# A minibinder against the chloroplast ATP synthase epsilon chain

The target is the chloroplastic ATP synthase epsilon chain from Streptophyta: MTLNLRVLSPNRVIWDSEVQEIIISTNSGQMGVLPNHVSLVTAVDIGVMKIRLNGKWSTMALMGGFAKIDKDRITILVNNAERDVDIDLQKAQETFRRAKACLVQAEGKRQVIEADVALKRARTLLEAINASPSDSN

The starting design is a 70-residue minibinder: SSKKIKWRMVFEYDEDEGKWKLLFIDEDGNIYTPKEALQKLKEVPLDEDDEYYKELIEFIEAIIEKEQSR

Predicted starting complex, target first:
Amino acid sequence: MTLNLRVLSPNRVIWDSEVQEIIISTNSGQMGVLPNHVSLVTAVDIGVMKIRLNGKWSTMALMGGFAKIDKDRITILVNNAERDVDIDLQKAQETFRRAKACLVQAEGKRQVIEADVALKRARTLLEAINASPSDSN
Amino acid sequence: SSKKIKWRMVFEYDEDEGKWKLLFIDEDGNIYTPKEALQKLKEVPLDEDDEYYKELIEFIEAIIEKEQSR
């Protein structure tokens, strides 16, 4: 049994594969999706998606969006998604440090909210790398 | 010439309403609500190479429908 997973941006197909299971973060918590799931449309938080294929887990950083689920098809619409293996660790660490600095310097509610979102995005890239299947090191 | 709009989605926090808003931004920096973006997408003639454009339209329609049911 497999899911047909498509990850889209408004401009292109980012990922298209058959997988066994995914786990995504929604506004109501984490959600596991297996084949023949009930139909729904839900917001997807900035976070790590876990993907199971051939008995192995991998990760993808999602920068927020929506998921549309119908039976054994799931389509995720995001601006960007990055597989753990494609993330540049050094750039992600720099982005995280910059986002933290912006939060420290933020004044007023708008700047704090924008800095928090930037920090969450940067943290998600790092989490995708660290959440690789072996939990190594 | 063949001009495709390159969209970005933005979730922007609305302090007055206390919730996130979904917005779309084109290449020129123009900002659209989901309904406005949908209208712009439907104005572009589709051909056989625009399958993901059709899927994008259907997805945005589903998002709008979910929001209106609230």
């Amino acid at each position: 049994m497999t899911l047909n997973l498509r990850v889209l941006s408004p401009n292109r197909v980012i990922w298209d594969s058959e997988v066994q299971e995914i786990i995504i973060s929604t506004n109501s918590g984490q959600m596991g999706v297996l084949p023949n799931h009930v139909s729904l449309v839900t917001a997807v938080d900035i976070g790590v998606m876990k993907i199971r294929l051939n008995g192995k887990w991998s990760t993808m950083a999602l920068m927020g969006g929506f998921a549309k689920i119908d039976k054994d098809r799931i389509t995720i619409l995001v601006n960007n998604a990055e597989r753990d293996v494609d993330i540049d660790l050094q750039k992600a660490q720099e982005t995280f440090r910059r986002a933290k600095a912006c939060l420290v310097q933020a004044e007023g509610k708008r700047q704090v909210i924008e800095a928090d979102v930037a920090l969450k995005r940067a943290r998600t890239l790092l989490e995708a790398i660290n959440a690789s299947p072996s939990d190594s090191n | 010439s063949s001009k495709k709009i390159k969209w970005r989605m933005v979730f922007e926090y609305d302090e007055d309403e206390g919730k996130w808003k979904l917005l779309f931004i084109d290449e020129d920096g123009n900002i659209y609500t989901p309904k406005e973006a949908l209208q712009k997408l439907k104005e572009v003639p589709l051909d056989e190479d625009d399958e993901y454009y059709k899927e994008l339209i259907e997805f945005i329609e589903a998002i709008i429908e979910k929001e209106q049911s609230r």

The site lies mainly on the target's strands, where hydrophobic L8, V41, F66 and L77 sit among charged R6 and K68. It extends to loop residues P10, N11 and N79 and a stretch around helical I113. The binder meets it with two strands, nearby loops and its second helix.

All structures and binding effects here are computed, and none is measured. Every replacement is in the binder, and each mutant is made from the best design so far and compared with it.

## The binder's strands and adjoining loops

Q: Is the E15F mutant expected to keep, gain or lose binding to the target?

A: It is expected to keep it. The loop glutamate rests against target K109, and phenylalanine also reaches R110 and I113. The broader contact brings no evident benefit, so the starting design stays.

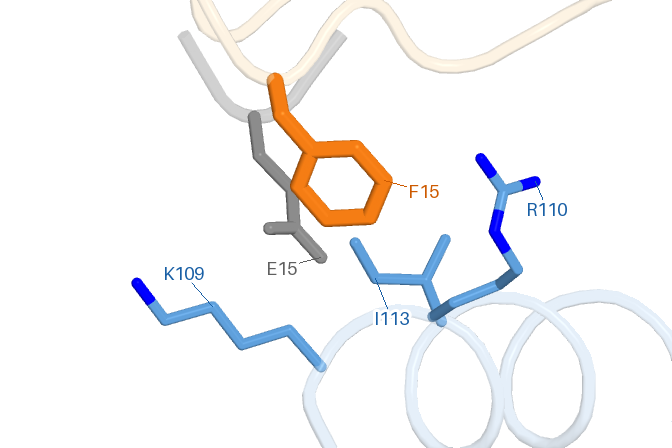
E15F is shown with target K109, R110 and I113, the old side chain in gray, the new one in orange and target residues in blue. Here and below, any dashes link polar atoms that lie close in one sampled model; the text counts only contacts that most of the models share.

Q: Would K6Y hurt the binder's grip on the target?

A: No, predicted binding holds steady. Lysine and tyrosine alike only graze target N11 from this loop. Elsewhere, binder E55 gains a salt bridge to target R73 and binder F11 leaves target G64. K6Y is not kept.

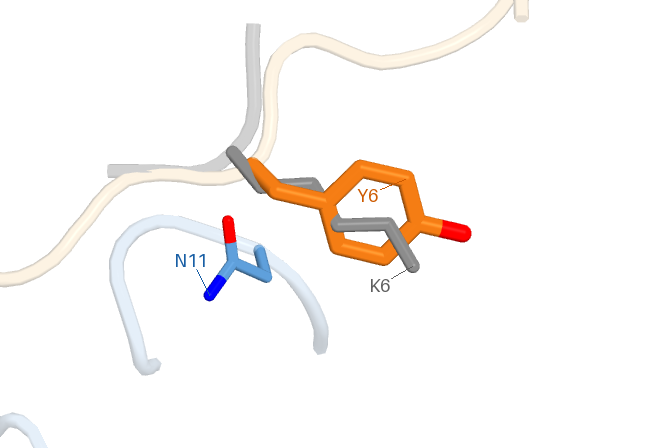
K6Y is shown with target N11.

Q: Might L22I be expected to bind the target more poorly?

A: No, similar binding is expected. On the second strand, isoleucine meets target F66 as leucine does, a reasonable result for hydrophobic side chains of equal size. Binder Y52 picks up target P10, while binder K66 loses its hydrogen bond to the target V41 backbone. The starting design stays.

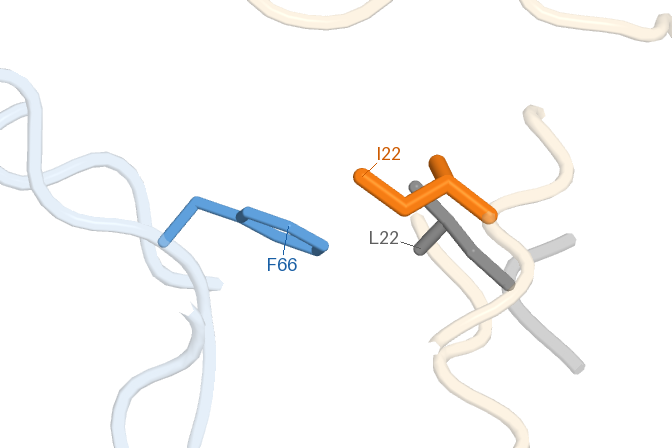
L22I is shown with target F66.

## The target's strands and the residues facing them

Q: If the binder carried E12Y/Y13F/E55G, would its binding get stronger?

A: No, it is predicted to weaken, and the mutant is dropped. On the binder's first strand, E12 has no stable target contact and Y13 only brushes target I113. Binder E55, on the second helix, forms a salt bridge with target R6, lies against L8 and hydrogen-bonds to T75. Glycine removes that side chain and favors helices poorly, making E55G the likeliest cause. However, the replacements come together, and the mutant cannot be placed reliably on the target.

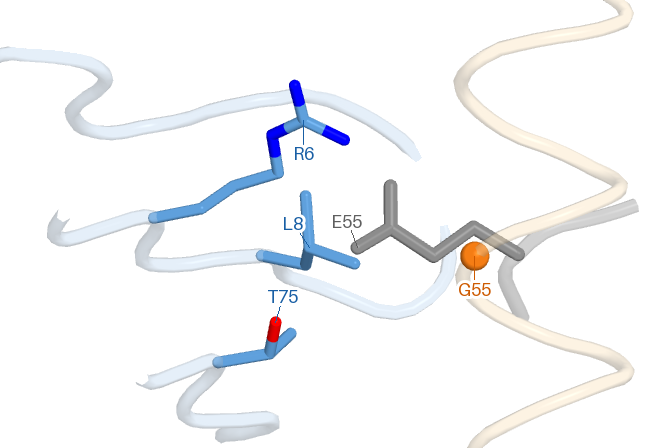
E55G is shown with target R6, L8 and T75.

Q: Does binding get worse or better with M9V?

A: Neither, by prediction. On the first strand, valine gives up methionine's contacts with target L77 and V78 but retains P10 and N79, including the backbone hydrogen bond to N79. Binder F11 now reaches target A43 and binder F24 reaches target L77, which may compensate. M9 stays.

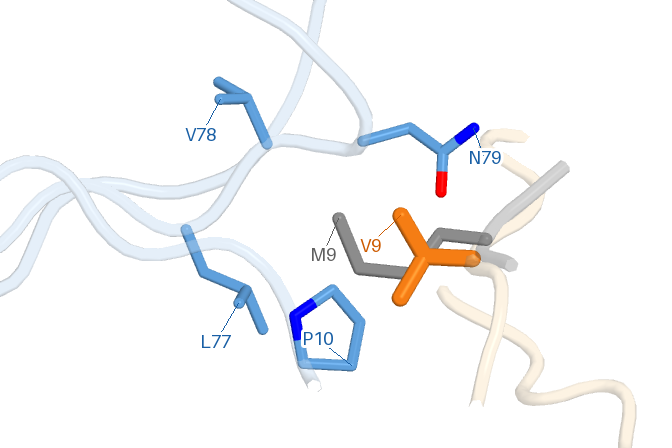
M9V is shown with target P10, L77, V78 and N79.

Q: Would F11L bind better or worse than the best design so far?

A: Its computed binding is about the same. Leucine covers target G64, G65 and F66 just as phenylalanine does, suggesting that this first-strand position can do without a ring. Binder E55 also gains a salt bridge to target R73. F11L is not kept.

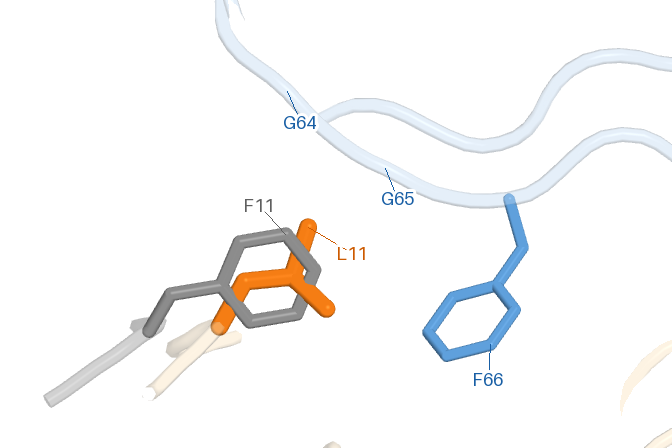
F11L is shown with target G64, G65 and F66.

Q: Should we expect E55W to keep, gain or lose binding?

A: It is expected to lose binding and is discarded. Tryptophan offers ample surface for target L8, but no negative charge to pair with target R6. The missing salt bridge is a plausible cause, though the mutant's position is too uncertain to reveal new contacts.

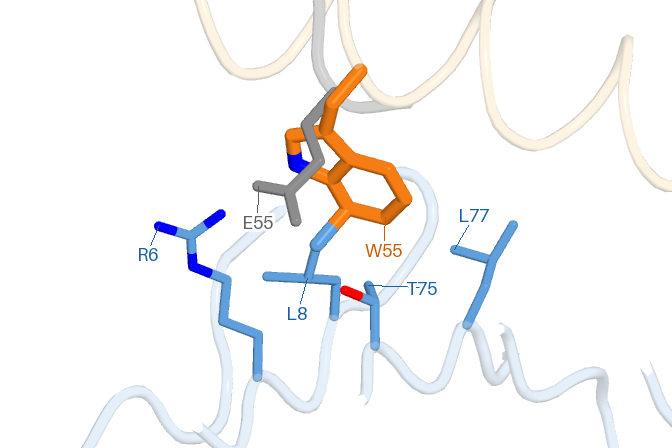
E55W is shown with target R6, L8, T75 and L77.

Q: Would Y13H/W20I/K66I loosen the binder's hold?

A: No, modelled binding holds steady. Position 13 loses its faint touch on target I113, and position 20, on the second strand, lets go of target V117. On the second helix, I66 still leans on target V41 but lacks lysine's hydrogen bond to its backbone. These lost interactions appear dispensable, at least in combination. The starting design stays.

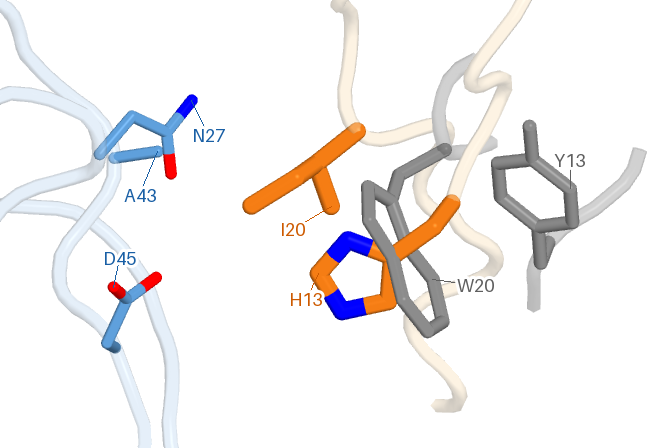
W20I and Y13H are shown with target N27, A43 and D45, with the old binder laid onto the new pose.

Q: Might F11R/Y13W/L56P bind more poorly?

A: Yes, poorer binding is expected, and the mutant is dropped. Arginine puts a charge where binder F11 covers target G64, G65 and F66, and tryptophan adds bulk near target I113. Proline may distort the second helix while removing the leucine that meets target P10 and L77. No dependable bound arrangement emerges, and the blame cannot be divided.

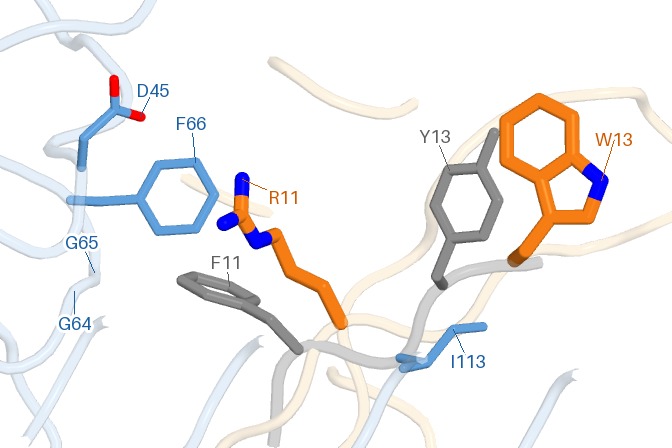
F11R and Y13W are shown with target D45, G64, G65, F66 and I113.

Q: If the binder carried L56H, would it bind more strongly?

A: No, predicted binding weakens, so L56 stays. Leucine suits the nonpolar side chains of target P10 and L77, whereas histidine has ring nitrogens that are costly to bury without partners. This is an inference, since the mutant has no trustworthy placement.

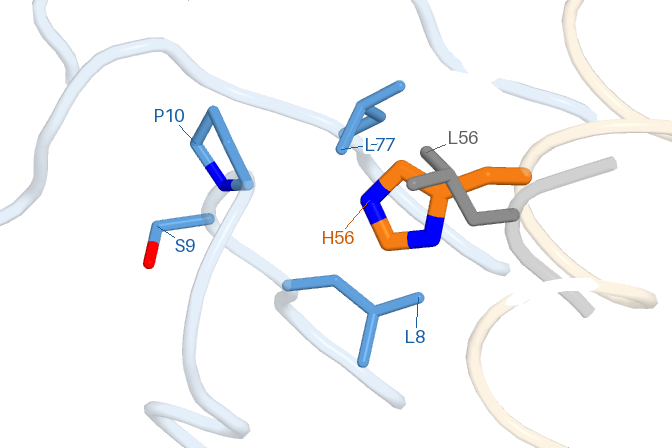
L56H is shown with target L8, S9, P10 and L77.

Q: Is binding worse or better with Y13F/I57P/F59E?

A: It is predicted to be far worse, and the mutant is discarded. Binder F59, on the second helix, spans target F66, A67, K68, T75, I76 and L77. Glutamate would bring a charge onto this largely nonpolar patch. Binder I57 has no stable target contact, but proline there could disrupt the helix. Y13F, near target I113, looks milder, although no replacement is isolated and the new contacts cannot be established.

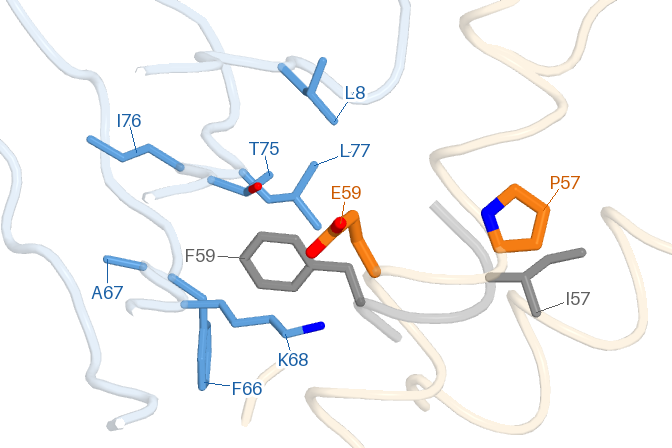
F59E and I57P are shown with target residues including F66, K68, T75 and L77.

Q: Would E55F bind better or worse than the best design so far?

A: Worse, by prediction, and its placement is uncertain. Like glycine and tryptophan, phenylalanine cannot reproduce the salt bridge to target R6, and it also lacks a side-chain partner for target T75. The pattern suggests that glutamate's chemistry matters more than size here. E55 stays.

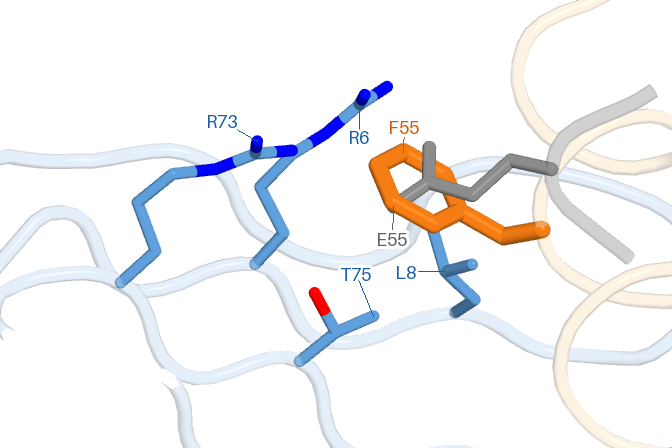
E55F is shown with target R6, L8, R73 and T75, with the mutant laid onto the earlier design's pose.

## The target's P10 loop and the surrounding surface

Q: Is W7L expected to keep, gain or lose binding?

A: It is expected to gain binding, and it becomes the best design so far. In this loop, leucine retains the backbone hydrogen bond to target N11 but gives up tryptophan's contact with target P10. Binder F11 also leaves target G65. These contacts do not explain the gain.

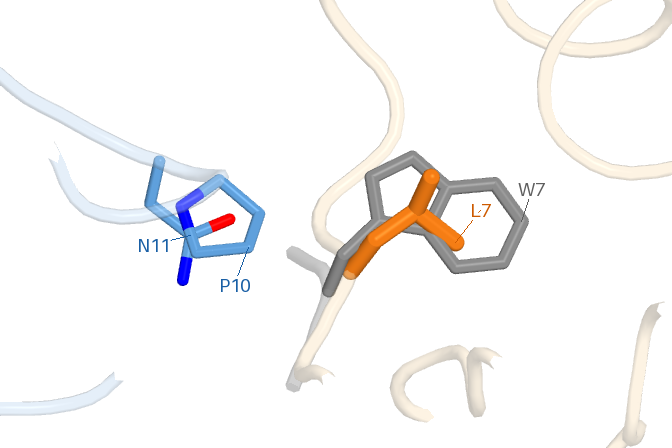
W7L is shown with target P10 and N11.

Q: Would adding R8K hurt the binder's grip?

A: No, computed binding holds steady. On the first strand, arginine rests against target N79, while lysine only skims P10 and N79. The positive charge is preserved, and the closer contact seems to matter little. R8K is not kept.

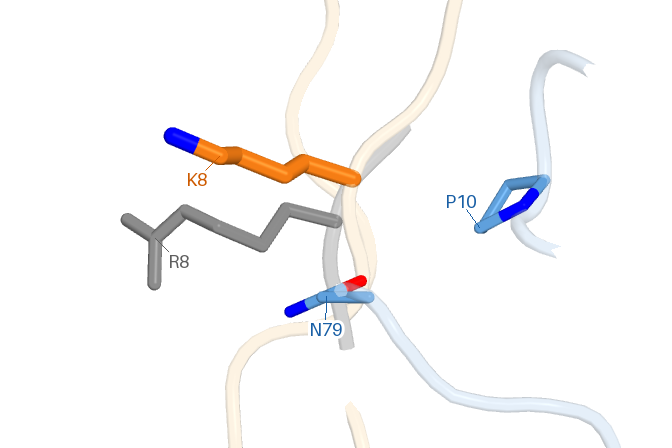
R8K is shown with target P10 and N79.

Q: Might F59I be expected to bind more poorly?

A: No, better binding is predicted, and F59I is carried forward with W7L. Isoleucine retains target K68, T75 and L77 but no longer reaches F66, A67 or I76. Binder E15 leaves target K109, and binder E55 loses its contact with target L8 and its hydrogen bond to T75. A smaller hydrophobic side chain may let the helix sit more comfortably, though the contacts alone do not show why it helps.

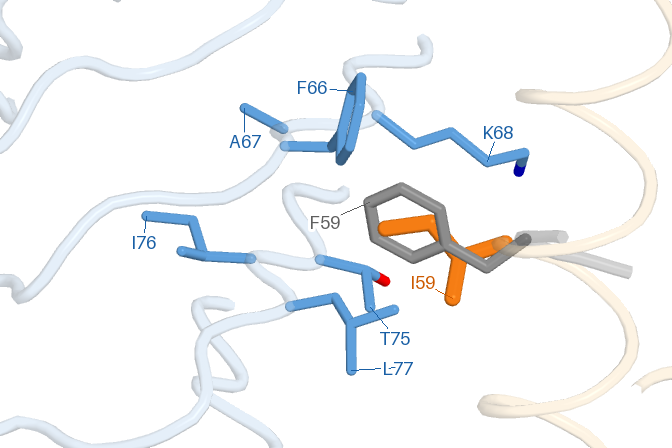
F59I is shown with target F66, A67, K68, T75, I76 and L77.

Q: If the binder also carried K35E, would binding get stronger?

A: No, it is predicted to stay about the same. Neither side chain at this first-helix position makes lasting contact with the target, which may be why reversing the charge matters little. Binder E15 regains target K109, but the mutant is not kept.

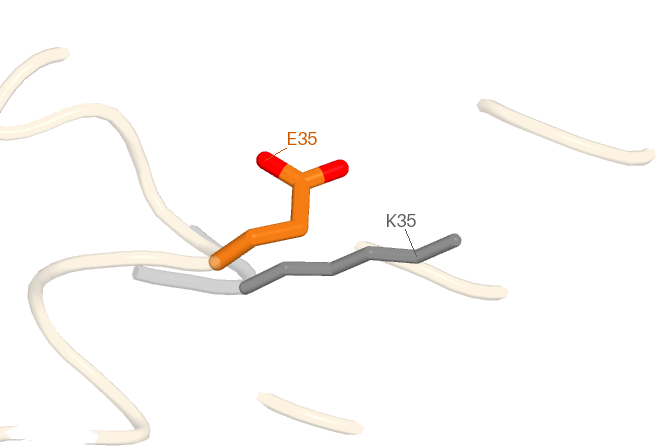
K35E is shown with no target residue close enough to draw.

Q: Does L22W make binding worse or better?

A: Far worse, according to the prediction. Leucine meets target F66, and tryptophan spreads onto G64 and G65 as well. Binder M9 gains target P10, but binder K6, F11 and A62 lose target N11, F66 and K68, respectively. Since isoleucine is tolerated here in the starting design, the large ring probably crowds its neighbors out of position. L22 stays.

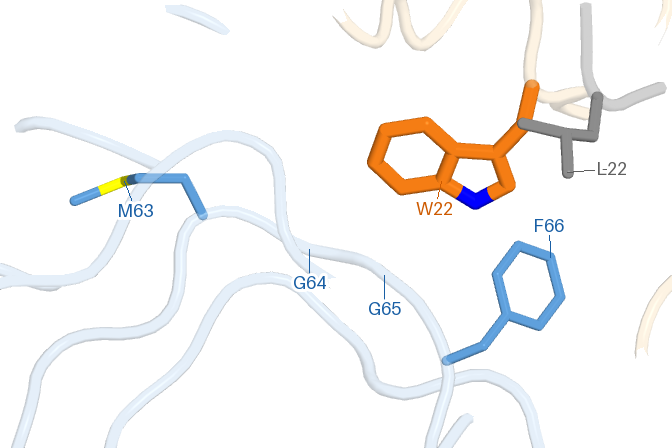
L22W is shown with target M63, G64, G65 and F66.

Q: Would K35E/P45A/Y52H bind better or worse than the best design so far?

A: It is predicted to bind better, and all three replacements are kept. In the W7L/F59I design, Y52 on the second helix touches target L8, N11, R12 and V13 and hydrogen-bonds to the target backbone from S9 through R12. Histidine retains that packing, adds target P10 and keeps only the bonds to S9 and R12. Its compact polar ring may suit this loop better.

Positions 35 and 45, on the binder's first helix, have no stable target contact before or after, although alanine in place of proline could steady the helix. K35E alone changes little, but the effects of P45A and Y52H cannot be separated.

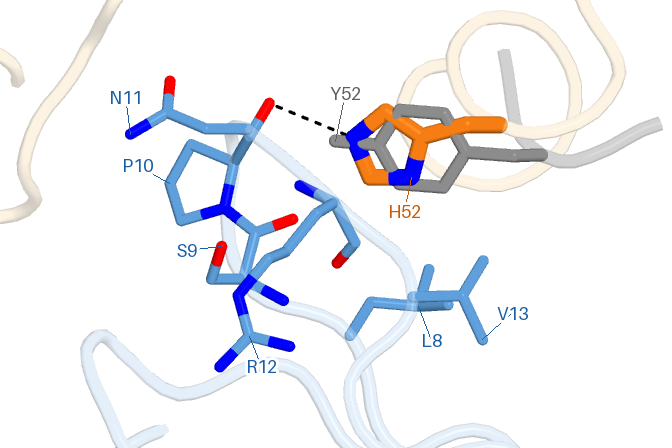
Y52H is shown with target L8, S9, P10, N11, R12 and V13.

## The whole interface

The best design overall carries W7L/K35E/P45A/Y52H/F59I, has a confidently modelled interface and is predicted to bind far better than the starting design. Its sequence is: SSKKIKLRMVFEYDEDEGKWKLLFIDEDGNIYTPEEALQKLKEVALDEDDEHYKELIEIIEAIIEKEQSR

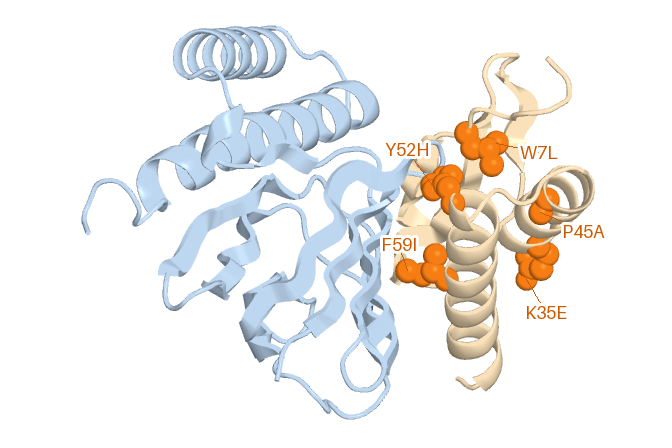
The final complex is shown with the target in pale blue, the binder in pale orange and side chains that differ from the start as orange spheres.

The predictions favor a binder that covers the target's strands with hydrophobic side chains of suitable size. Binder F11, L22 and I63 gather around target F66, while binder M9, L56 and I59 meet target L77. Isoleucine is favored over phenylalanine at position 59, and smaller hydrophobic residues are tolerated at 9 and 11.

Around this center, the favored design makes polar contacts. Binder E55 pairs with target R6, and binder L7 and M9 form backbone hydrogen bonds to target N11 and N79, respectively. Leucine is preferred to tryptophan at position 7. Binder H52 hydrogen-bonds to the backbone of target S9 and R12, though its benefit is seen only alongside K35E/P45A.

The predictions argue against aromatic residues at binder position 55, histidine at 56 and especially tryptophan at 22. Combined mutants also suggest, less certainly, avoiding glycine at 55, charges at 11 and 59, and prolines within the second helix.